Engineer: The target is bacterial ribonuclease H: MIDSSVNTIEEFDLSREERVIEIQNLIETLRIADEIANKGYLITSSELADLMDINASAVTSRGDHWSWRNWVVSRVRREGNQILWQLEKID

The starting antibody Fv, numbered sequentially along its heavy (HC) and light (LC) chains, is: VH: QVQLVQSGAEVKKPGSSVKVSCKASGYTFNVPRMNWVRQAPGQGLEYLGIIIRKNLPPNYNEKFKGRVTITADKSTSTAYMELSSLRSEDTAVYYCARPPLTSGDSPDGMYVWGQGTMVTVSS VL: DVVMTQSPLSLPVTLGQPASISCRSSQSVVDDVGTTYLYWFQQRPGQSPRRLIYQASNRDSGVPDRFSGSGSGTDFTLKISRVEAEDVGVYYCMQGLDLPETFGQGTKLEIK

Predicted complex (target, then binder):
Amino acid sequence: MIDSSVNTIEEFDLSREERVIEIQNLIETLRIADEIANKGYLITSSELADLMDINASAVTSRGDHWSWRNWVVSRVRREGNQILWQLEKID
Amino acid sequence: QVQLVQSGAEVKKPGSSVKVSCKASGYTFNVPRMNWVRQAPGQGLEYLGIIIRKNLPPNYNEKFKGRVTITADKSTSTAYMELSSLRSEDTAVYYCARPPLTSGDSPDGMYVWGQGTMVTVSS
Amino acid sequence: DVVMTQSPLSLPVTLGQPASISCRSSQSVVDDVGTTYLYWFQQRPGQSPRRLIYQASNRDSGVPDRFSGSGSGTDFTLKISRVEAEDVGVYYCMQGLDLPETFGQGTKLEIK
Repeated sequence: MIDSSVNTIEEFDLSREERVIEIQNLIETLRIADEIANKGYLITSSELADLMDINASAVTSRGDHWSWRNWVVSRVRREGNQILWQLEKID
Repeated sequence: QVQLVQSGAEVKKPGSSVKVSCKASGYTFNVPRMNWVRQAPGQGLEYLGIIIRKNLPPNYNEKFKGRVTITADKSTSTAYMELSSLRSEDTAVYYCARPPLTSGDSPDGMYVWGQGTMVTVSS
Repeated sequence: DVVMTQSPLSLPVTLGQPASISCRSSQSVVDDVGTTYLYWFQQRPGQSPRRLIYQASNRDSGVPDRFSGSGSGTDFTLKISRVEAEDVGVYYCMQGLDLPETFGQGTKLEIK
């Protein structure tokens, strides 16, 4: 009998197929980040937040430089009312 | 903890240049991000510019119209600010300032400050 | 350039009494995701500036809780709930949204 009030470990216990899909999504995220860094693209706070799967306010509240996975993230400049960010691969 | 130690006081003649150094210790992220600010005697703070790092040109306050050059040497963990064509009104204490060591939840902006370098321009 | 205007420029206070410093920007210092790039610094006599408040209302580590920042858009306030002798100095607001970053004129806090 399934207890509908439980919303913790069992709720987050993914199947093998779901785990493989999450790894595929991770790989795509890492490829996108690597391309942005290698090409020197600057991206907005909202675009960076989408890449990181977090709220945009969490991007700006971290300050003007910080690390995420394999990259250093740096606030570069403003265009209009948007902040542009650089990703740079950690050596 | 990060410390910023600046070069000593300088006395310069009008028309010359000055180069102030700012050496960082307690370094994190191998990032030379460094702001420069000055303060004339008895007056307020004035922003000069920032070097962020690698493949980005420095961003300068246009008020100085190309008289300011900001550089960094990663091998010595030292940032430099050079002001050319000095005038008497350039007499000021010059500060370097950077964000804190830690990433993530760390405050941004000018949290760590150097001790200041007095530059006196007199004929 | 964004102009930052502080008032008052001179603020004599009695020890133990509250103090309030106003800062107004000539344009909004809030970005498109709602972050406010407004900062407060304290400069004690003969010292380098020390940051007190970042992003309008967040106290830096080691800053006493008698200091608080508030405001939004273009109007900001630094408050000291009970002034102590060590609070003597000049206080600056700064905007960090639009380059060049710009400071207010400073408010000199003195004990009367």

Analyst: All structures and binding outcomes here are computed predictions, not measurements.

Engineer: What comes of HC F29->Y, V31->T, K54->P and D108->Y?

Analyst: Predicted affinity decreases. Neither this variant nor the starting design can be placed reliably on the target, so contacts offer no explanation.

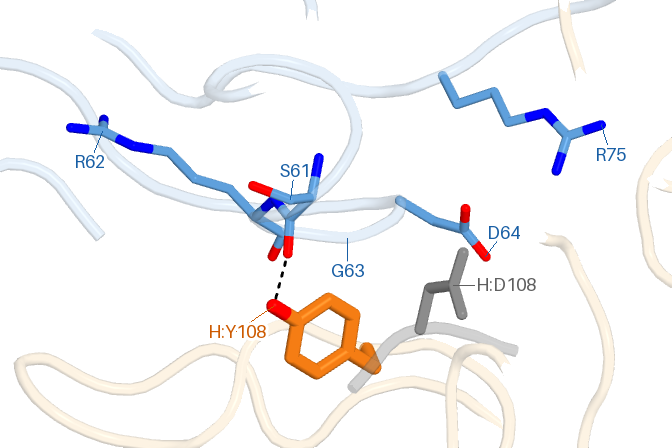
HC D108->Y near target G63, D64 and R75, with the old side chain gray, the new one orange and target residues blue. Dashes in these pictures mark polar contacts in a single prediction; the text follows the consensus of the predictions, so the two can differ.

Engineer: And HC F29->L with LC D98->T?

Analyst: The pair is predicted to be neutral. The binding orientation remains uncertain, and the starting design stays as the parent sequence.

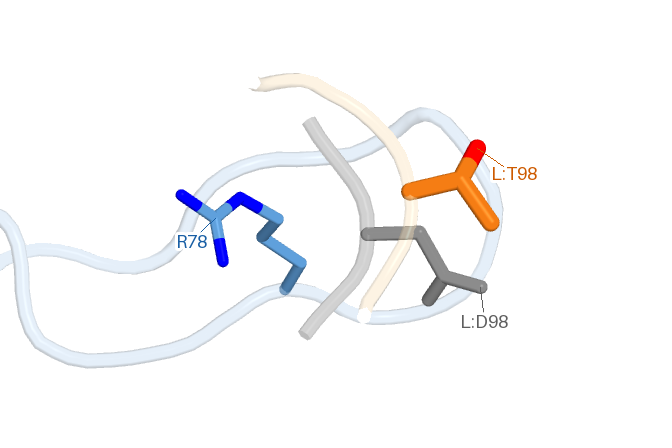
LC D98->T beside target R78.

Engineer: What about HC G104->T with LC T35->A?

Analyst: This variant is predicted to bind more weakly, again without a dependable structure to show why.

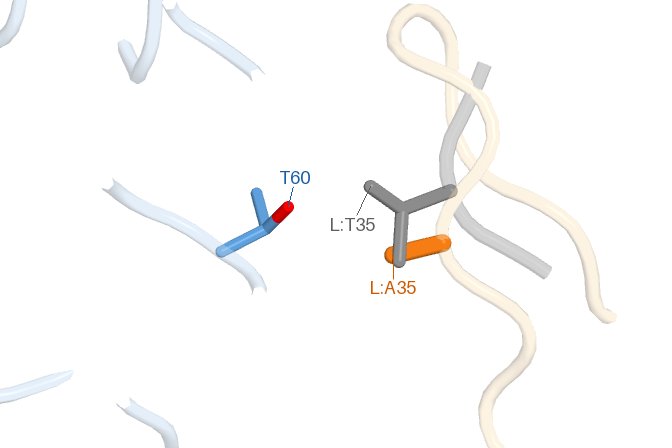
LC T35->A beside target T60.

Engineer: How do HC L101->D, HC G104->A and LC Y37->W fare?

Analyst: They are predicted to be beneficial, and all enter the parent sequence. A defined complex emerges, with LC W37 in CDR-L1 lying against target T60, G63, D64, R75 and I83. HC D101 and A104, in CDR-H3, make no consistent contact. The broad indole ring may anchor the interface, though its effect is not isolated.

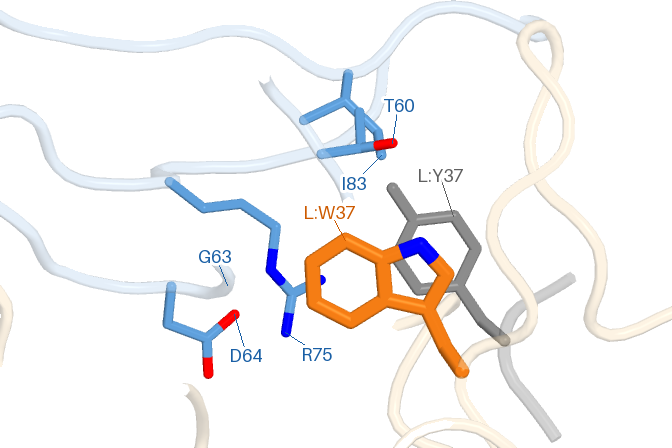
LC Y37->W among target T60, G63, D64, R75 and I83.

Engineer: What does HC R33->G with LC L97->I do?

Analyst: It is computed to be unfavorable. HC R33, in CDR-H1, forms a salt bridge with target D64, packs against D64 and H65, and hydrogen-bonds to the R75 backbone. Glycine offers only a backbone hydrogen bond to H65, and the antibody shifts. LC I97 keeps leucine's contacts with target R75 and R78, making the missing arginine the likelier cause.

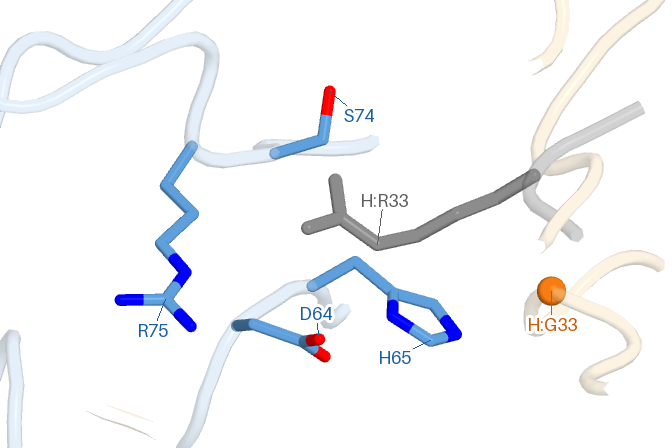
HC R33->G near target D64, H65 and R75.

Engineer: And HC P100->T with LC T35->H?

Analyst: Predicted affinity decreases sharply, and no reliable complex remains. LC T35 hydrogen-bonds to target T60 and the S61 backbone, whereas HC P100 only grazes target H65. Histidine may be too bulky for threonine's site, or losing proline may loosen CDR-H3.

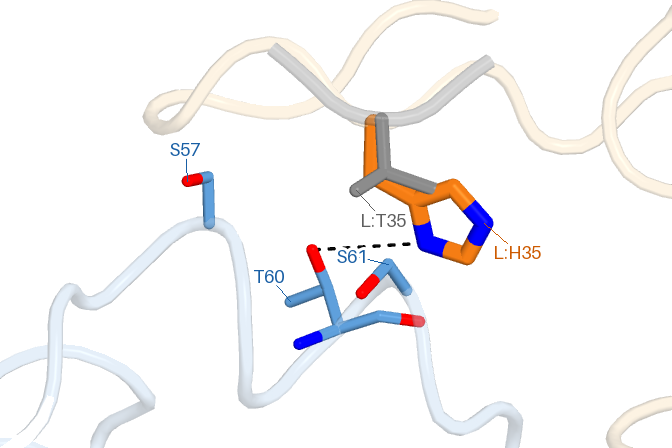
LC T35->H near target S57, T60 and S61.

Engineer: What about HC R33->V and D108->S?

Analyst: They are predicted to be strongly deleterious, leaving the orientation unresolved. Valine cannot reproduce arginine's salt bridge to target D64. HC D108 touches target G63 and bonds to the D64 backbone despite the nearby like charge, so either loss could matter.

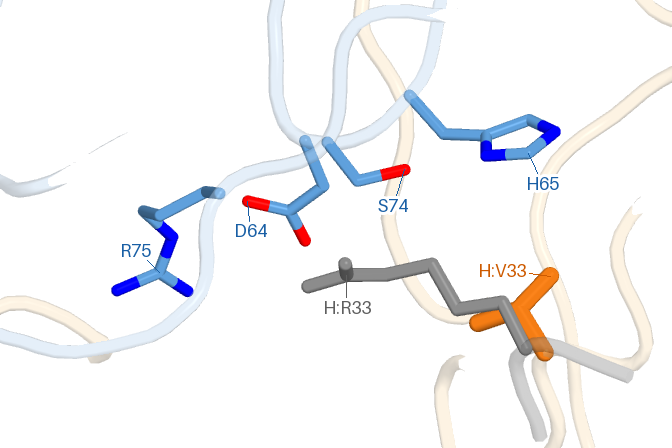
HC R33->V, laid onto the parent's pose, near target D64, H65 and R75.

Engineer: How about LC D31->Y, G96->I and L97->H?

Analyst: The variant is predicted to bind more weakly. LC Y31 trades aspartate's hydrogen bond to target T60 for one to the N81 backbone. In CDR-L3, I96 retains its backbone bond to target R75, but H97 loses its own. LC V33 and Q55 also stop packing against target T60 and S61, suggesting that larger side chains unseat the light chain.

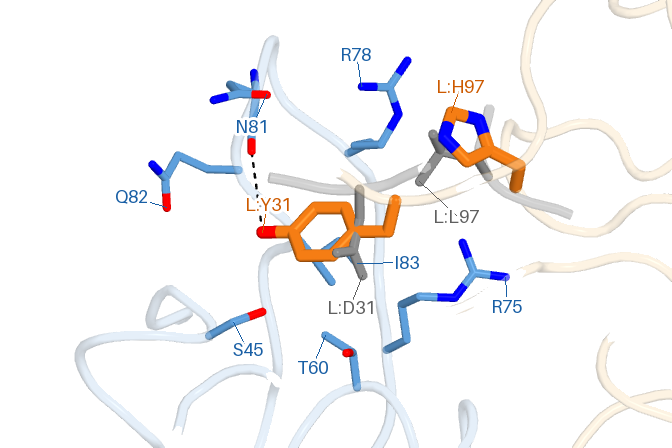
LC D31->Y and L97->H near target T60, R75, R78 and N81.

Engineer: What happens with HC V31->F and S103->T?

Analyst: Predicted affinity increases, and both substitutions carry forward. Where valine has no lasting contact, HC F31 reaches from CDR-H1 to target H65, V72 and E88. HC residue 103 has no steady partner either way, so the ring's added packing is the more plausible contributor.

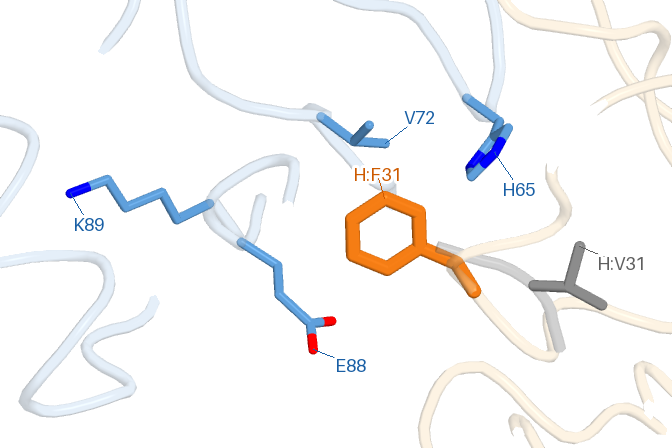
HC V31->F near target H65, V72 and E88.

Engineer: And HC R33->Y, D101->L and S106->A?

Analyst: That combination is computed to be unfavorable. HC Y33 still rests against target D64 and H65 but lacks the salt bridge and the bond to the R75 backbone. HC L101 gains packing with target H65, W66 and V72, while HC residue 106 stays unengaged. The added packing apparently cannot make up for arginine's polar contacts.

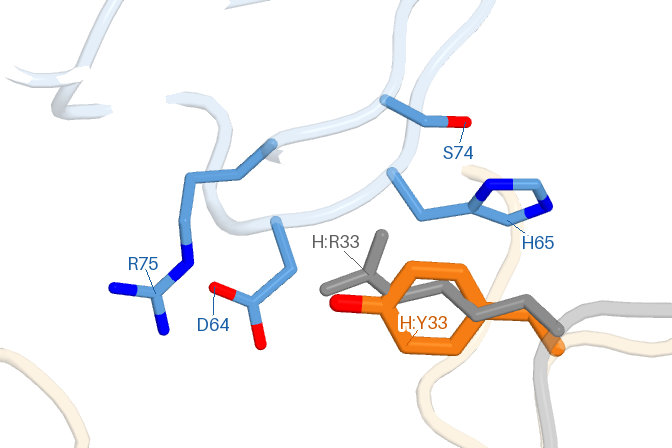
HC R33->Y near target D64, H65 and R75.

Engineer: What of HC P99->H and D108->Q with LC D31->F and V33->S?

Analyst: They are predicted to be highly deleterious, with no trustworthy binding mode. In the parent sequence, HC P99 packs against target H65, LC D31 bonds to target T60, and LC V33 covers target A56, S57 and T60. Disturbing these probably outweighs any relief from removing the HC D108 charge near target D64.

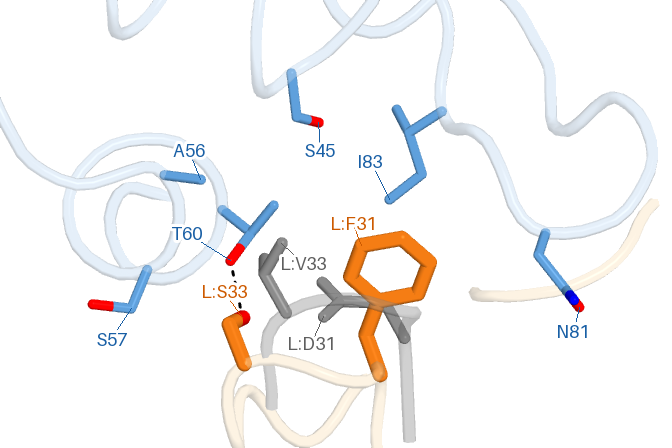
LC D31->F and V33->S near target A56, S57, T60 and I83.

Engineer: How do HC F31->V, HC A104->G and LC W37->Y compare?

Analyst: Predicted affinity decreases greatly. LC Y37 keeps target R75 and I83 but no longer reaches T60 or G63, and LC D31 loses T60 too. HC V31 gives up target E88, while HC residue 104 remains without a steady contact. The smaller side chains seem to leave the site underfilled.

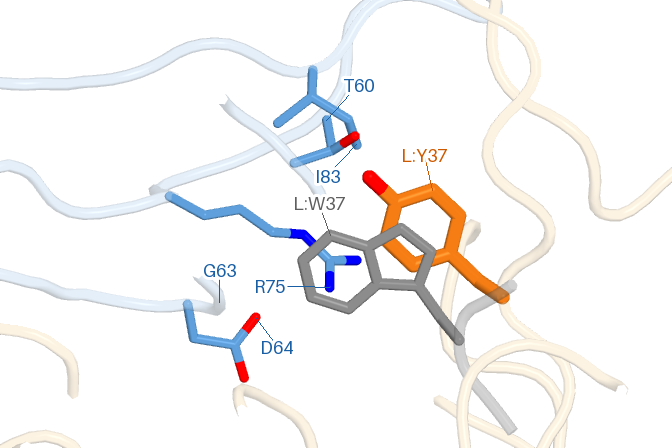
LC W37->Y near target T60, G63, R75 and I83.

Engineer: And HC F31->V and LC W37->Y with HC P99->T?

Analyst: This variant is also predicted to bind much more weakly. The same contacts with target T60, G63 and E88 disappear, and HC T99 merely brushes target D64 and H65. A new salt bridge from HC D108 to target R75 does not appear to compensate.

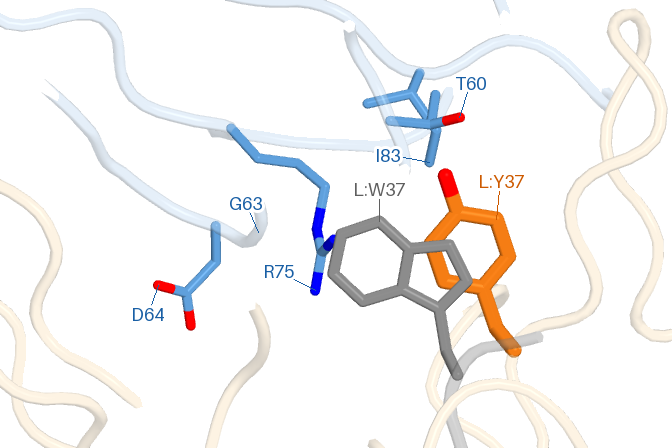
LC W37->Y with target T60, D64, R75 and I83.

Engineer: What about HC R53->Q, D101->L and T103->D with LC G96->N?

Analyst: The variant is predicted to bind more tightly and becomes the parent sequence. LC N96 keeps glycine's backbone bond to target R75 and adds side-chain bonds to D64 and R75, as suits an amide that both donates and accepts. HC L101 gains packing against target H65, W66 and V72, and the HC P99 and P100 backbones bond to H65, although HC F31 loses it. HC Q53, in CDR-H2, touches target E88 as well as Q86, while HC D103 skims target W66 and S67. The credit cannot be divided among the substitutions.

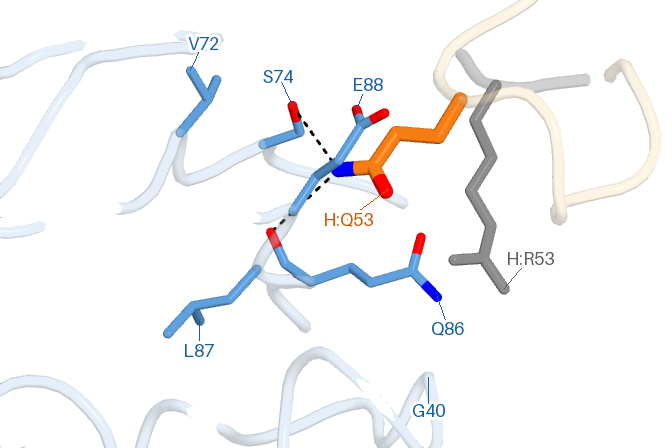
HC R53->Q near target V72, Q86 and E88.

Engineer: What follows from HC Q53->N, HC P99->L and LC W37->Y?

Analyst: They are computed to be very unfavorable. Of tryptophan's target partners, LC Y37 retains only R75. HC L99 loses proline's packing against target D64 and H65, and the HC R33 salt bridge breaks. HC N53 gains a hydrogen bond to target Q86, seemingly too little in return.

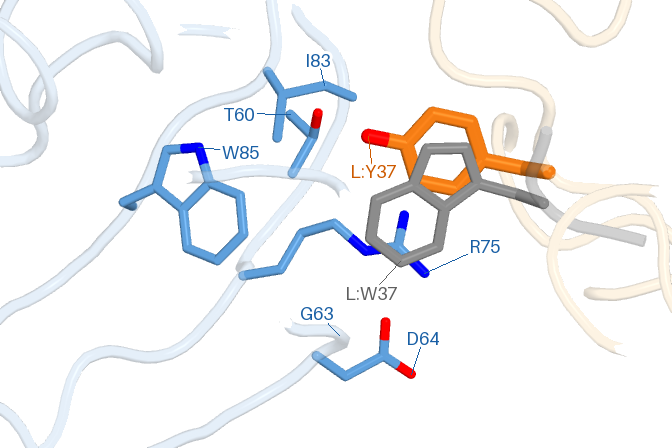
LC W37->Y near target T60, R75, I83 and W85.

Engineer: And HC Q53->R with LC W37->Y?

Analyst: Predicted affinity decreases steeply. Tyrosine loses target T60, G63 and I83, and LC D31 again lets go of T60. HC R53 bonds to target Q86 but leaves E88. Since earlier parent sequences accommodate that arginine, tyrosine is the stronger suspect.

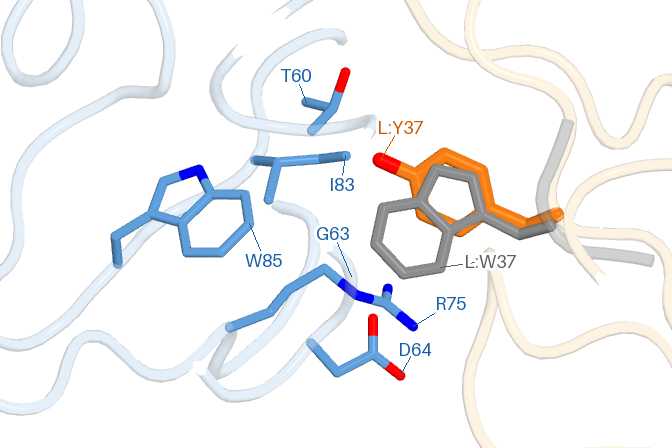
LC W37->Y among target T60, G63, R75 and I83.

Engineer: How about HC L101->H with LC V30->D, D31->N and W37->R?

Analyst: These are predicted to be severely deleterious, and the complex becomes ill-defined. Polar groups replace the packing surfaces of HC L101 and LC W37, and the new arginine might repel target R75. The bond from LC D31 to target T60 may also suffer, while LC V30 has only a glancing contact with target R78 to lose.

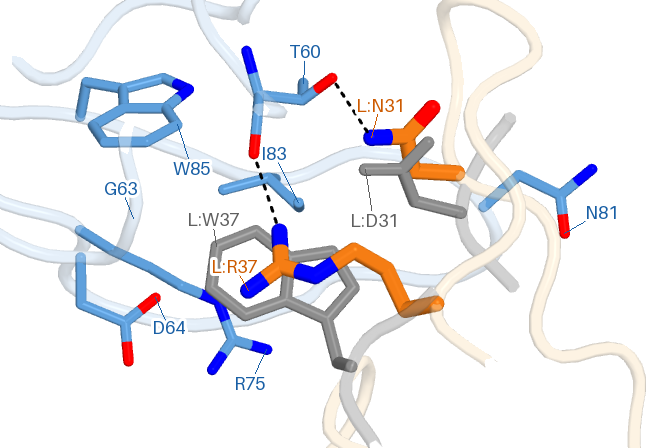
LC W37->R and D31->N near target T60, R75, N81 and I83.

Engineer: What do HC P100->L and D103->M do?

Analyst: The variant is predicted to bind more weakly. HC residues 99 and 100 lose their backbone bonds to target H65, and HC T102 loses its bond to the target R62 backbone. HC M103, like aspartate, hardly meets the target. Proline probably holds CDR-H3 in the shape those bonds need.

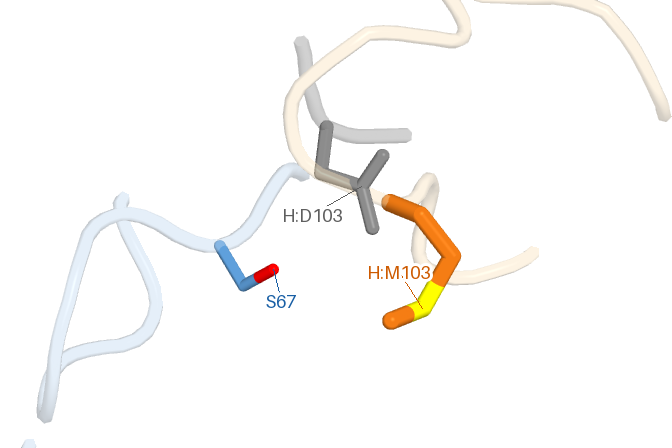
HC D103->M beside target S67.

Engineer: Which design is best overall?

Analyst: It carries HC V31->F, R53->Q, S103->D and G104->A with LC Y37->W and G96->N, and has HC L101 restored. It is predicted to bind much more tightly than the start, with a confidently modeled interface: VH: QVQLVQSGAEVKKPGSSVKVSCKASGYTFNFPRMNWVRQAPGQGLEYLGIIIQKNLPPNYNEKFKGRVTITADKSTSTAYMELSSLRSEDTAVYYCARPPLTDADSPDGMYVWGQGTMVTVSS VL: DVVMTQSPLSLPVTLGQPASISCRSSQSVVDDVGTTWLYWFQQRPGQSPRRLIYQASNRDSGVPDRFSGSGSGTDFTLKISRVEAEDVGVYYCMQNLDLPETFGQGTKLEIK

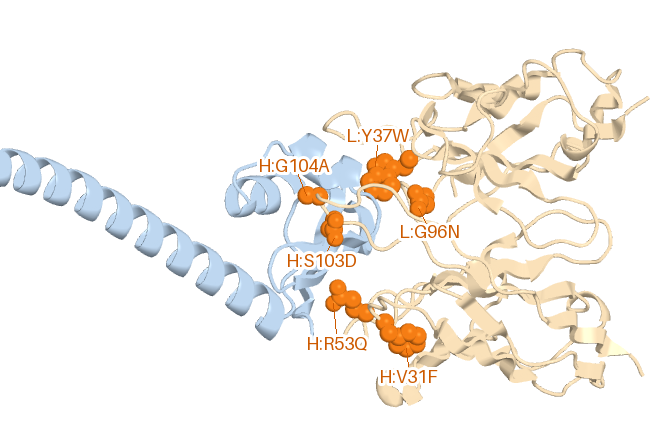
The final complex, with the target pale blue, the binder pale orange and side chains that differ from the start as orange spheres.

Engineer: What does this target want from a binder?

Analyst: The predictions favor tryptophan at LC 37, spanning target T60, G63, R75 and I83, with compact hydrogen-bonding side chains at LC 31 and 35 holding T60. They favor arginine at HC 33 against target D64, and an amide at LC 96 linking D64 and R75. In CDR-H3, they favor prolines at HC 99 and 100, which present backbone to target H65, and leucine at HC 101 over target H65, W66 and V72. Salt bridges from HC K74 to target E88 and D91, and from LC D98 to target R78, add to the modeled interface.

Variants that replace LC W37, HC R33 or either proline, or put rings at LC 31 or 35, are all predicted to bind more weakly. Those are the changes to avoid, though each comes with other substitutions, so their individual effects remain inferences.